The target is a DRBM domain-containing protein from Marasmiineae, and the sequence used may be just one domain of it. The site spans a set of strands, their loops and an adjoining helix, and the binder is a nanobody. Every structure and binding effect described here is predicted, not measured.

Target sequence: MPANNANNVGTSGLNNYLQGKNRLDAVSWVESRSGPPNDPTWTMTCKIDGEVRGIGTGSQKHVAKDAAANQVLAYLKG

Starting nanobody: EVQLVESGGGLVQPGGSLRLSCAASGRTFSISLNGWFRQAPGKGRELVASILYDRNGTYYPDSVEGRFTISRDNAKRMVYLQMNSLRAEDTAVYYCAAVVEEPDGEVSFYWGQGTQVTVSS

Computed backbone of the complex, before any changes:
């Protein structure tokens, strides 16, 4: 495989993978935020069929979500 | 509720190794995922390893792949991070984390207080 790009990684990559299998309905997300207001940490948890499969963190929600999605992609493709 | 306590941090030279330990207590049978995160000064927390409760799913970002190994001993309620070939950029506070699934489908996140790892020549 060539180097990863935005369509193969992160949230977009996960959605594309699941859509290709007609399984977008399997994914759900749980979000939370912690830390002081001027230095927050977002935590995003990704579930597949109701089971936790990945967790990511970041200063912005989309960063945390992309990190979690990469874990789930690795799980699904493994 | 889950309580997590990290240990094993310290000062090590580049190329060295450390093994971090995380003791879990409380409702540990509800843990769905364990992770190790790190936070360097001026940066956000980043995941460096995770393990699903069934131990068949581990994940590492490229920055530590091949150097770090997460493991879990459910009988002892312990999670470990073996860190090999350490580099200066691995210097950070390392946090153990647990994701707990609640009966209503929500999740709870638990963090330890962290253990400092310093890699310096």
């Amino acid at each position: 495989m060539p180097a990863n790009n935005a369509n193969n990684v992160g949230t977009s990559g996960l959605n594309n993978y699941l859509q290709g299998k007609n399984r977008l309905d399997a994914v759900s997300w749980v979000e939370s935020r912690s830390g002081p207001p001027n230095d927050p940490t977002w935590t995003m948890t990704c579930k597949i069929d109701g089971e936790v499969r990945g967790i990511g963190t970041g200063s912005q929600k989309h960063v945390a979500k992309d990190a979690a999605a990469n874990q789930v992609l690795a799980y699904l493709k493994g | 509720e889950v309580q997590l306590v990290e240990s094993g941090g310290g000062l090590v030279q580049p190329g060295g190794s450390l093994r971090l330990s995380c003791a879990a207590s409380g409702r540990t049978f509800s843990i769905s995922l364990n992770g190790w995160f790190r936070q360097a000064p001026g940066k956000g927390r980043e995941l460096v390893a995770s393990i699903l409760y069934d131990r068949n799913g581990t994940y590492y970002p490229d920055s530590v792949e091949g150097r770090f190994t997460i493991s879990r001993d459910n009988a002892k309620r312990m999670v470990y991070l073996q860190m090999n070939s350490l580099r200066a950029e691995d210097t950070a506070v390392y946090y153990c984390a647990a994701v707990v699934e609640e009966p209503d489908g929500e999740v709870s996140f638990y963090w330890g207080q962290g253990t400092q790892v310093t890699v310096s020549s």

Numbering runs sequentially along each chain, without an antibody scheme. Changed residues always belong to the binder, and the partners they touch belong to the target. At each step a script alters the incumbent, the best design so far.

The opening step changes Leu33 to Met, Tyr59 to Leu, Glu106 to Gln and Phe109 to Asp. Leu33 rests on target Val52, Gly54 and Ile55, Tyr59 on Asn70 and Gln71, and Phe109 on Thr43 and Ile55, while Glu106 grazes Val30 and Lys47. Would swapping the incumbent for this variant improve predicted binding?

Result: No, a setback. Met33 loses Gly54, Leu59 hardly reaches Gln71, and Gln106 has no lasting partner. Asp109 hydrogen-bonds to target Ser32 and Ser34, which apparently cannot offset the thinner packing overall.

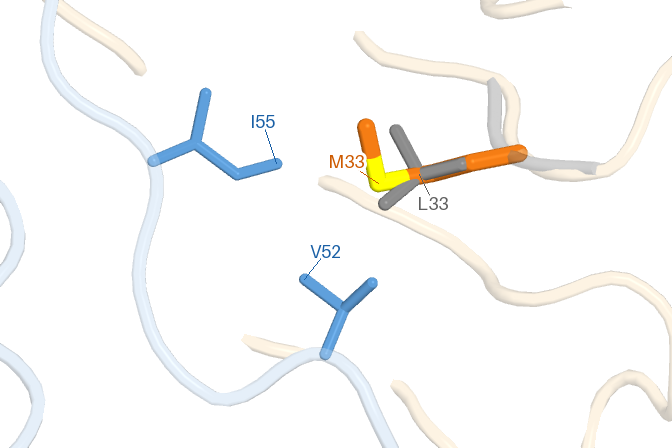
Leu33 to Met near target Val52 and Ile55, with the old binder laid onto the new pose, the old side chain gray, the new orange and the target's residues blue. Dashes in these pictures mark polar contacts in a single prediction; the text counts only contacts that most of the models share.

Now take Ser32 to Ala, Tyr59 to Asp, Gly105 to Ser and Val107 to Leu. Binder Ser32 touches target Val52, Tyr59 meets Asn70 and Gln71, Gly105 hydrogen-bonds through backbone to Lys47, and Val107 covers Val30 and Thr45. True or false: the variant is predicted to bind less well than the incumbent.

Result: True. It cannot be placed reliably, so its contacts are unknown. Trading the ring at 59 for a short acid may contribute.

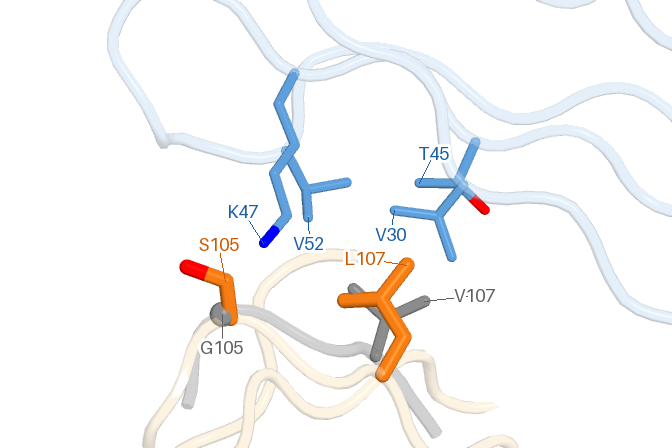
Val107 to Leu and Gly105 to Ser, with target Val30, Thr45, Lys47 and Val52.

Consider Leu52 to Val, Glu101 to Tyr, Gly105 to Tyr and Val107 to Phe. Leu52 lies against target Arg53 and Tyr75. Glu101 forms a salt bridge with Lys47 and touches Val52, close to the like-charged Glu51. Gly105 and Val107 sit as before. Is predicted binding lower or higher?

Result: Much lower, with no trustworthy pose. Tyrosine cannot form the salt bridge, and three new rings may crowd the CDR3 loop.

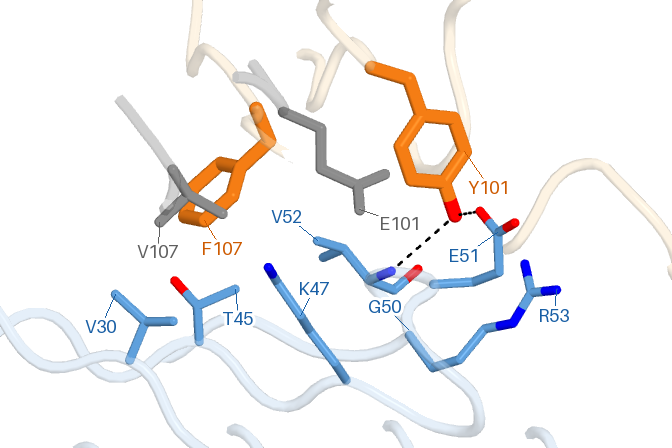
Val107 to Phe and Glu101 to Tyr, with target Val30, Thr45, Lys47 and Val52.

The next step changes Leu33 to Phe over target Val52, Gly54 and Ile55, Tyr59 to Arg beside Asn70 and Gln71, and Glu106 to Gln at the fringe of Val30 and Lys47. Would this variant improve on the incumbent's modelled binding?

Result: No, a large setback, and its placement is uncertain. Phenylalanine may be too bulky against the strand, or arginine a poor substitute for tyrosine's flat ring.

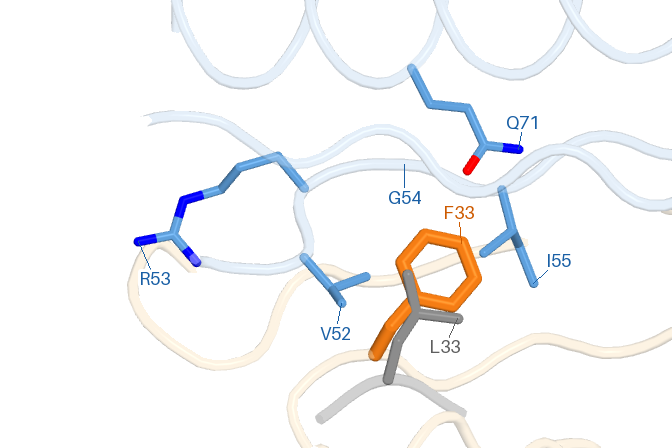
Leu33 to Phe, with target Val52, Gly54 and Ile55.

Try Gly57 to Arg, Glu101 to Asp and Pro103 to Gly. Only Glu101 has steady contacts, pairing with target Lys47 near Val52 and Glu51. True or false: predicted binding falls below the incumbent's.

Result: False; it improves, and this variant becomes the incumbent. Arg57 lies against target Tyr75 and hydrogen-bonds to its backbone, and binder Tyr59 gains Ala74. The shorter Asp101 keeps the salt bridge while withdrawing from Val52 and Glu51, and Gly103 stays free. Both the added hold on the helix and reduced repulsion could help.

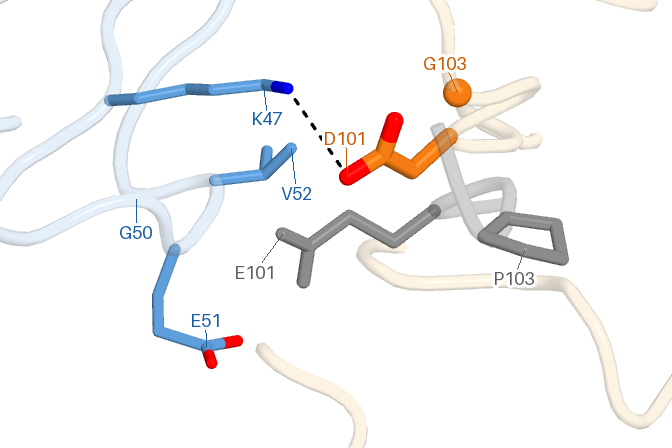
Glu101 to Asp and Pro103 to Gly, with target Lys47, Glu51 and Val52.

Next come Leu52 to Ile, Asp54 to Glu and Gly105 to Tyr. Leu52 touches target Arg53 and Tyr75, Asp54 makes a salt bridge with Arg53, and Gly105 now only brushes Val30. Does computed binding go down or up?

Result: Neither; it is essentially the same, so the incumbent stays. Ile52 loses Tyr75, Glu54 keeps the bridge but nears Glu51, and Tyr105 still only brushes Val30. Binder Arg55 moves clear of the like-charged Arg53, so small gains and losses may cancel.

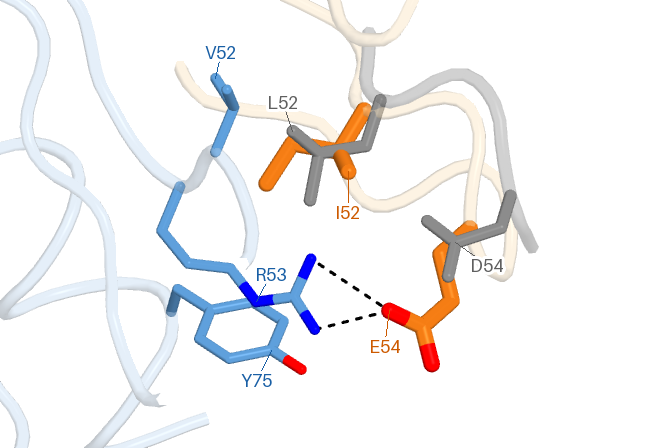
Leu52 to Ile and Asp54 to Glu, with target Val52, Arg53 and Tyr75.

Within CDR2, change Asp54 to Ser, Arg55 to Tyr and Arg57 to Leu. Asp54 pairs with target Arg53, and both binder arginines hydrogen-bond to Tyr75, with Arg55 also near Arg53. Would this be a better predicted binder than the incumbent?

Result: No, a setback. Ser54 loses contact, Tyr55 leans on Arg53 and Tyr75, and Leu57 on Tyr75. Packing alone seems a poor exchange for the salt bridge and hydrogen bonds.

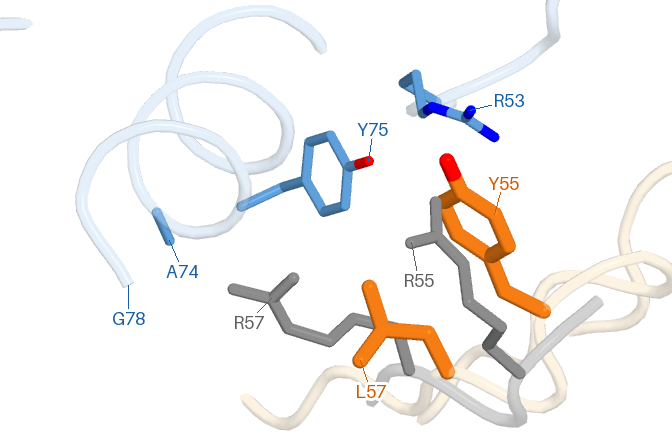
Arg55 to Tyr and Arg57 to Leu, with target Arg53, Ala74 and Tyr75.

Another step makes Leu52 to Ile, Asp54 to His and Arg57 to Ile. Leu52 touches target Arg53 and Tyr75, Asp54 bridges to Arg53, and Arg57 bonds to the Tyr75 backbone. True or false: the variant is expected to bind less well.

Result: True. Ile52 keeps both partners, but His54 has none, and Ile57 touches Tyr75 without a hydrogen bond. Again the lost polar links are the likely cost.

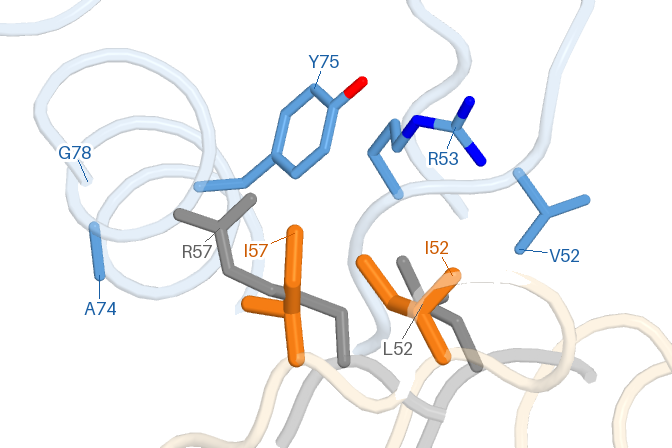
Leu52 to Ile and Arg57 to Ile, with target Val52, Arg53 and Tyr75.

Take Leu52 to Phe, Asp54 to Glu and Tyr59 to Arg. The first two sit against target Arg53, Leu52 also reaches Tyr75, and Tyr59 covers Asn70, Gln71 and Ala74. Is modelled binding lower or higher?

Result: Far lower, with no dependable pose. Glu54 was tolerated earlier, so suspicion falls on the bulk of Phe52 or the loss of Tyr59.

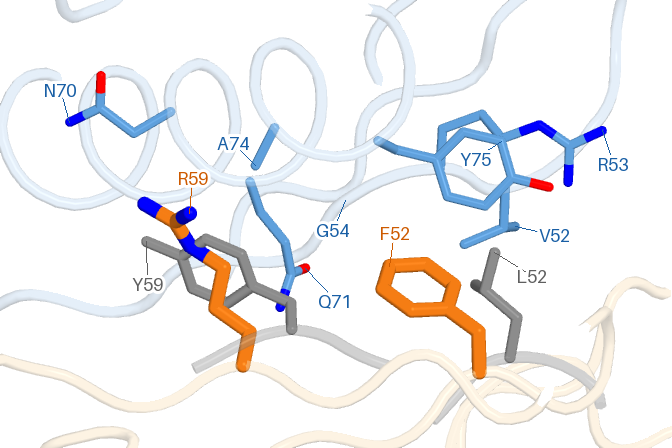
Leu52 to Phe and Tyr59 to Arg, with target Arg53, Gln71, Ala74 and Tyr75.

Now change Leu33 to Ile, Asp104 to Glu and Gly105 to His. Leu33 covers target Val52, Gly54 and Ile55, Asp104 has no steady partner, and Gly105 skims Val30. Would the swap improve predicted binding?

Result: Yes, and this is the new incumbent. Ile33 keeps Val52 and Ile55, Glu104 remains free, His105 skims Val30, and binder Asp101 picks up Val52. These small differences do not clearly explain the gain.

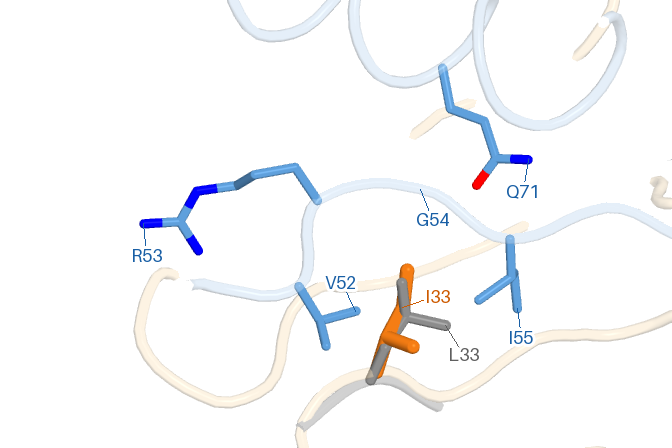
Leu33 to Ile, with target Val52, Gly54 and Ile55.

Consider Arg57 to Val, Glu106 to Trp and Val107 to Tyr. Arg57 rests on target Tyr75, Glu106 grazes Val30 and Lys47, and Val107 sits on Val30 and Thr45. True or false: computed binding drops below the incumbent's.

Result: True, by a wide margin, despite added contacts. Val57 touches Ala74 and Tyr75, and Tyr107 adds Ile55 and a hydrogen bond to target Ser32. Trp106 finds no partner, and binder Phe37 loses Ile55. The contacts leave so large a drop unexplained.

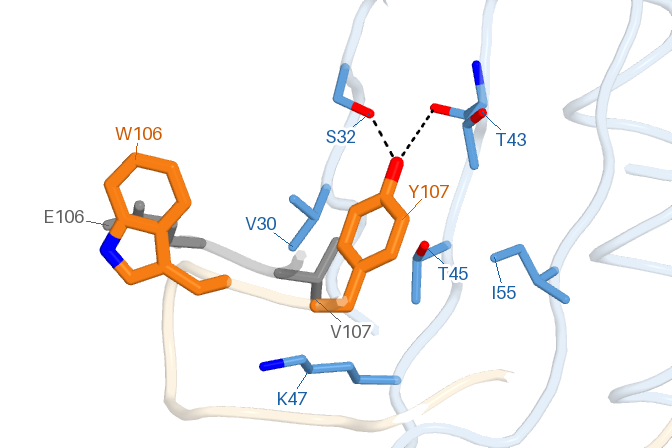
Val107 to Tyr and Glu106 to Trp, with target Val30, Ser32, Thr45 and Ile55.

Try Gly35 to Glu, Asp101 to Pro and Gly103 to Arg. Gly35 lightly touches target Ile55, Asp101 pairs with Lys47 and meets Val52, and Gly103 brushes Lys47. Is predicted binding lower or higher afterward?

Result: Much lower, and the pose is unresolved. Plausibly, Lys47 loses its acidic partner and gains a positive neighbor, while Glu35 pushes charge toward nonpolar Ile55.

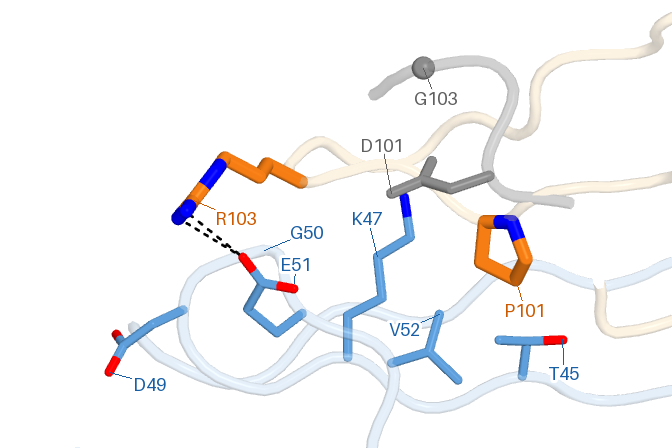
Asp101 to Pro and Gly103 to Arg, with target Lys47, Glu51 and Val52.

The following step makes Ile33 to Asn, Asp54 to Phe, Asp101 to Ile and Gly103 to Asp. Ile33 covers target Val52 and Ile55, the aspartates pair with Arg53 and Lys47 respectively, and Gly103 brushes Lys47. Would this variant outdo the incumbent in modelled binding?

Result: No, a large setback, without a reliable placement. Removing both bridging acids while putting a polar amide on a hydrophobic patch probably costs too much.

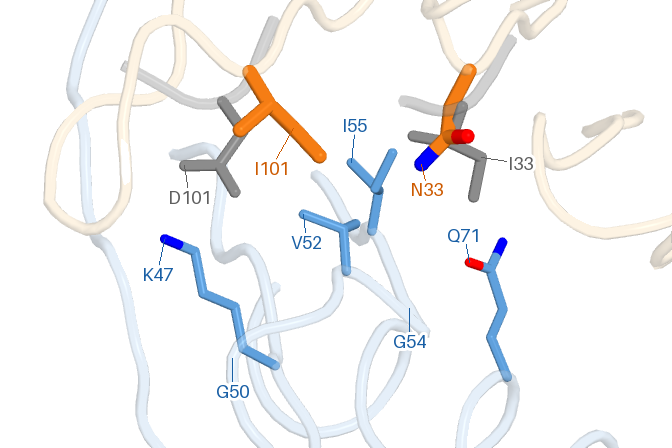
Ile33 to Asn and Asp101 to Ile, with target Lys47, Val52 and Ile55.

Now take Ile33 to Glu, Arg55 to Tyr and Val99 to Leu. Ile33 touches target Val52 and Ile55, Arg55 hydrogen-bonds to Tyr75 near Arg53, and Val99 meets Ile55. True or false: the variant is predicted to bind less well.

Result: True, far less well, and no pose is convincing. Burying a charge against Val52 and Ile55 is a likely cause, since it would have to shed water without gaining a partner.

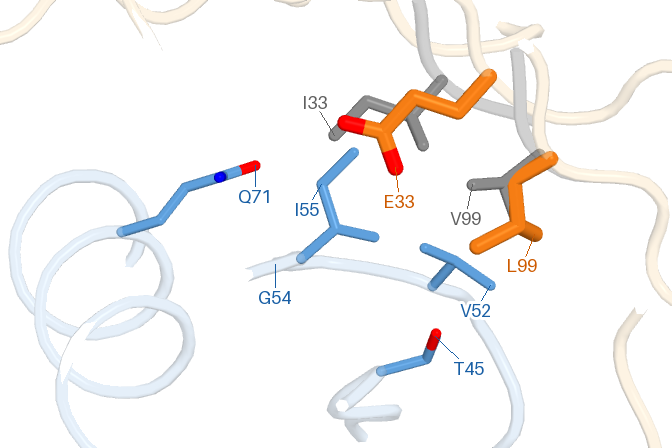
Ile33 to Glu and Val99 to Leu, with target Val52, Gly54 and Ile55.

Next are Ser50 to Val, Asp54 to Arg, Tyr59 to Ser and Asp101 to Tyr. Ser50 hydrogen-bonds to target Gln71, Tyr59 covers Gln71 and Ala74, and the aspartates pair with Arg53 and Lys47. Does expected binding fall or rise?

Result: It falls sharply, leaving the pose in doubt. Valine cannot make the hydrogen bond, serine covers little of the helix, and both bridging acids are gone; any of these could matter.

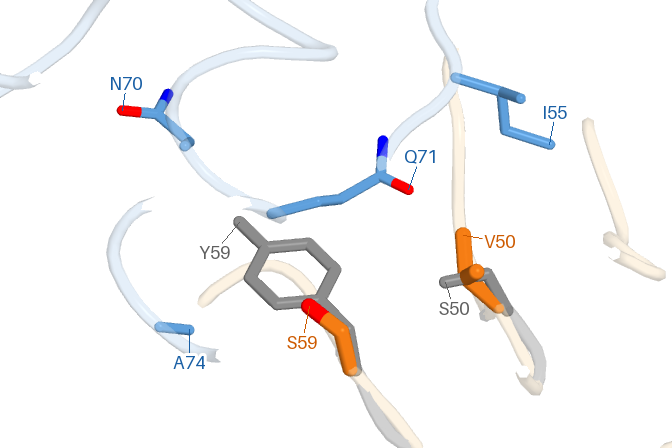
Tyr59 to Ser and Ser50 to Val near target Gln71 and Ala74, with the variant laid onto the earlier design's pose.

Consider Ser50 to Asn, Arg57 to Leu and Tyr59 to Phe. Ser50 bonds to target Gln71, Arg57 rests on Tyr75, and Tyr59 on Gln71 and Ala74. Would replacing the incumbent improve predicted binding?

Result: No, a large setback. Each new residue keeps its predecessor's partners, but binder framework residues Phe37, Leu47 and Trp111 lose target Ile55, Gln71 and Thr57 respectively. The larger Asn50 may lever the framework away, though that is not tested alone.

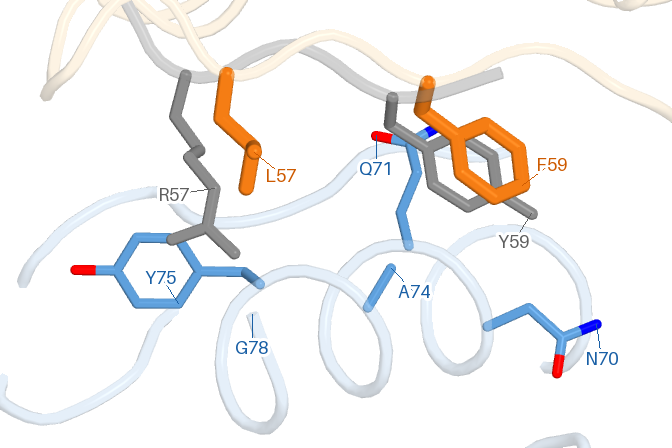
Tyr59 to Phe and Arg57 to Leu, with target Gln71, Ala74 and Tyr75.

Try Ile33 to Leu, Asp54 to Glu, Val99 to Leu and Phe109 to Thr. Ile33, Val99 and Phe109 all touch target Ile55, with Ile33 also on Val52 and Phe109 on Thr43. Asp54 pairs with Arg53. True or false: modelled binding is weaker than the incumbent's.

Result: False; it is far stronger, and the variant takes over. The pose shifts. Leu33 and Leu99 keep the same partners, Glu54 leaves Arg53 for Tyr75, and Thr109 loses contact. Binder Leu47 leaves Gln71, replaces Phe37 on Ile55 and gains a backbone hydrogen bond to Thr57, while binder Arg45 moves its backbone bond from Thr57 to Ser34. Shedding the ring at 109 may let the framework settle better, but no single change can claim the credit.

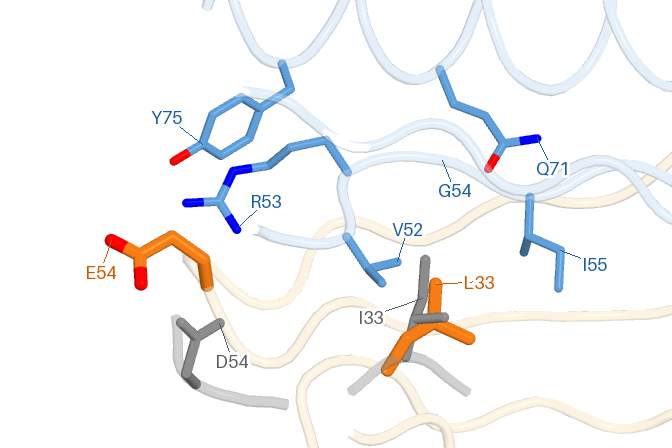
Ile33 to Leu and Asp54 to Glu, with target Val52, Arg53, Ile55 and Tyr75.

Now change Arg55 to Ile, Arg57 to Lys and Tyr59 to Arg. Both arginines lie on target Tyr75, Arg55 bonding to its backbone and Arg57 to that of Ala74, while Tyr59 touches Gln71. Is predicted binding lower or higher?

Result: Much lower, with no secure pose. Isoleucine's side chain cannot hydrogen-bond and lysine lacks arginine's flat, multi-donor tip, so the hold on the helix probably weakens.

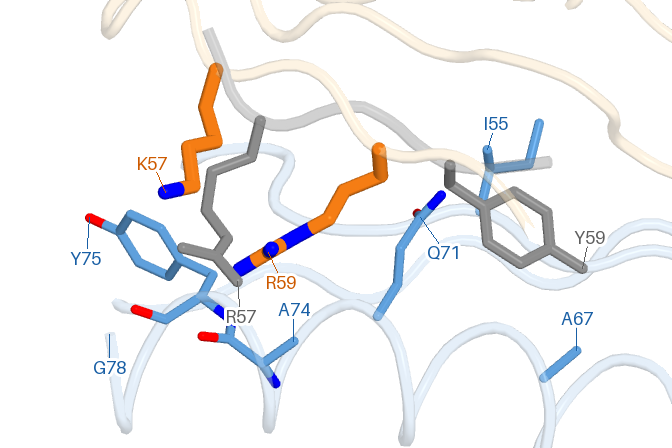
Tyr59 to Arg and Arg57 to Lys, with target Gln71, Ala74 and Tyr75.

The overall best is the incumbent that introduced Thr109, predicted to bind far better than the start and with a confidently modelled interface. It carries Asp54 to Glu, Gly57 to Arg, Val99 to Leu, Glu101 to Asp, Pro103 to Gly, Asp104 to Glu, Gly105 to His and Phe109 to Thr, with position 33 back at leucine.

Final nanobody: EVQLVESGGGLVQPGGSLRLSCAASGRTFSISLNGWFRQAPGKGRELVASILYERNRTYYPDSVEGRFTISRDNAKRMVYLQMNSLRAEDTAVYYCAALVDEGEHEVSTYWGQGTQVTVSS

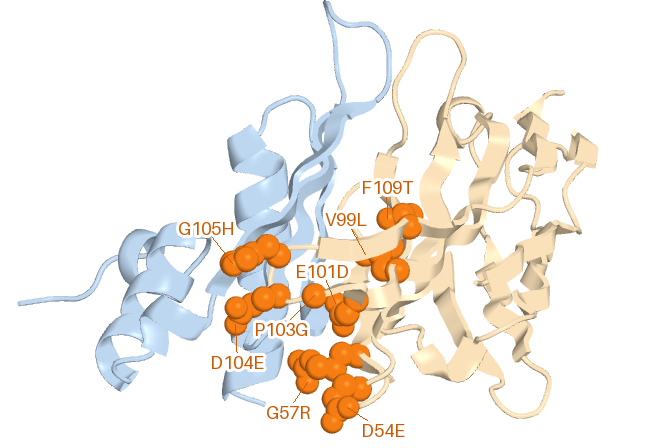
The whole final complex, target pale blue and binder pale orange, with side chains that differ from the start as orange spheres.

With the caution that changes always came in groups, the predictions favor a hydrophobic center on target Val52 and Ile55, covered by medium aliphatic side chains such as binder Leu33, Leu47, Leu52 and Leu99. On the helix, they favor binder Arg55 and Arg57, which lie on target Tyr75 and bond to backbone there, and binder Tyr59 against Gln71. Target Lys47 is best met by an acid at binder position 101. Backbone hydrogen bonds from CDR3 to target Lys47 and Ser28, and from the framework to Ser34 and Thr57, complete the interface.

The predictions disfavor variants with polar, charged or aromatic residues at binder position 33, no acid at 101, or replacements for Arg55, Arg57 or Tyr59. The salt bridge to target Arg53 and the ring at binder position 109 appear dispensable in the final pose.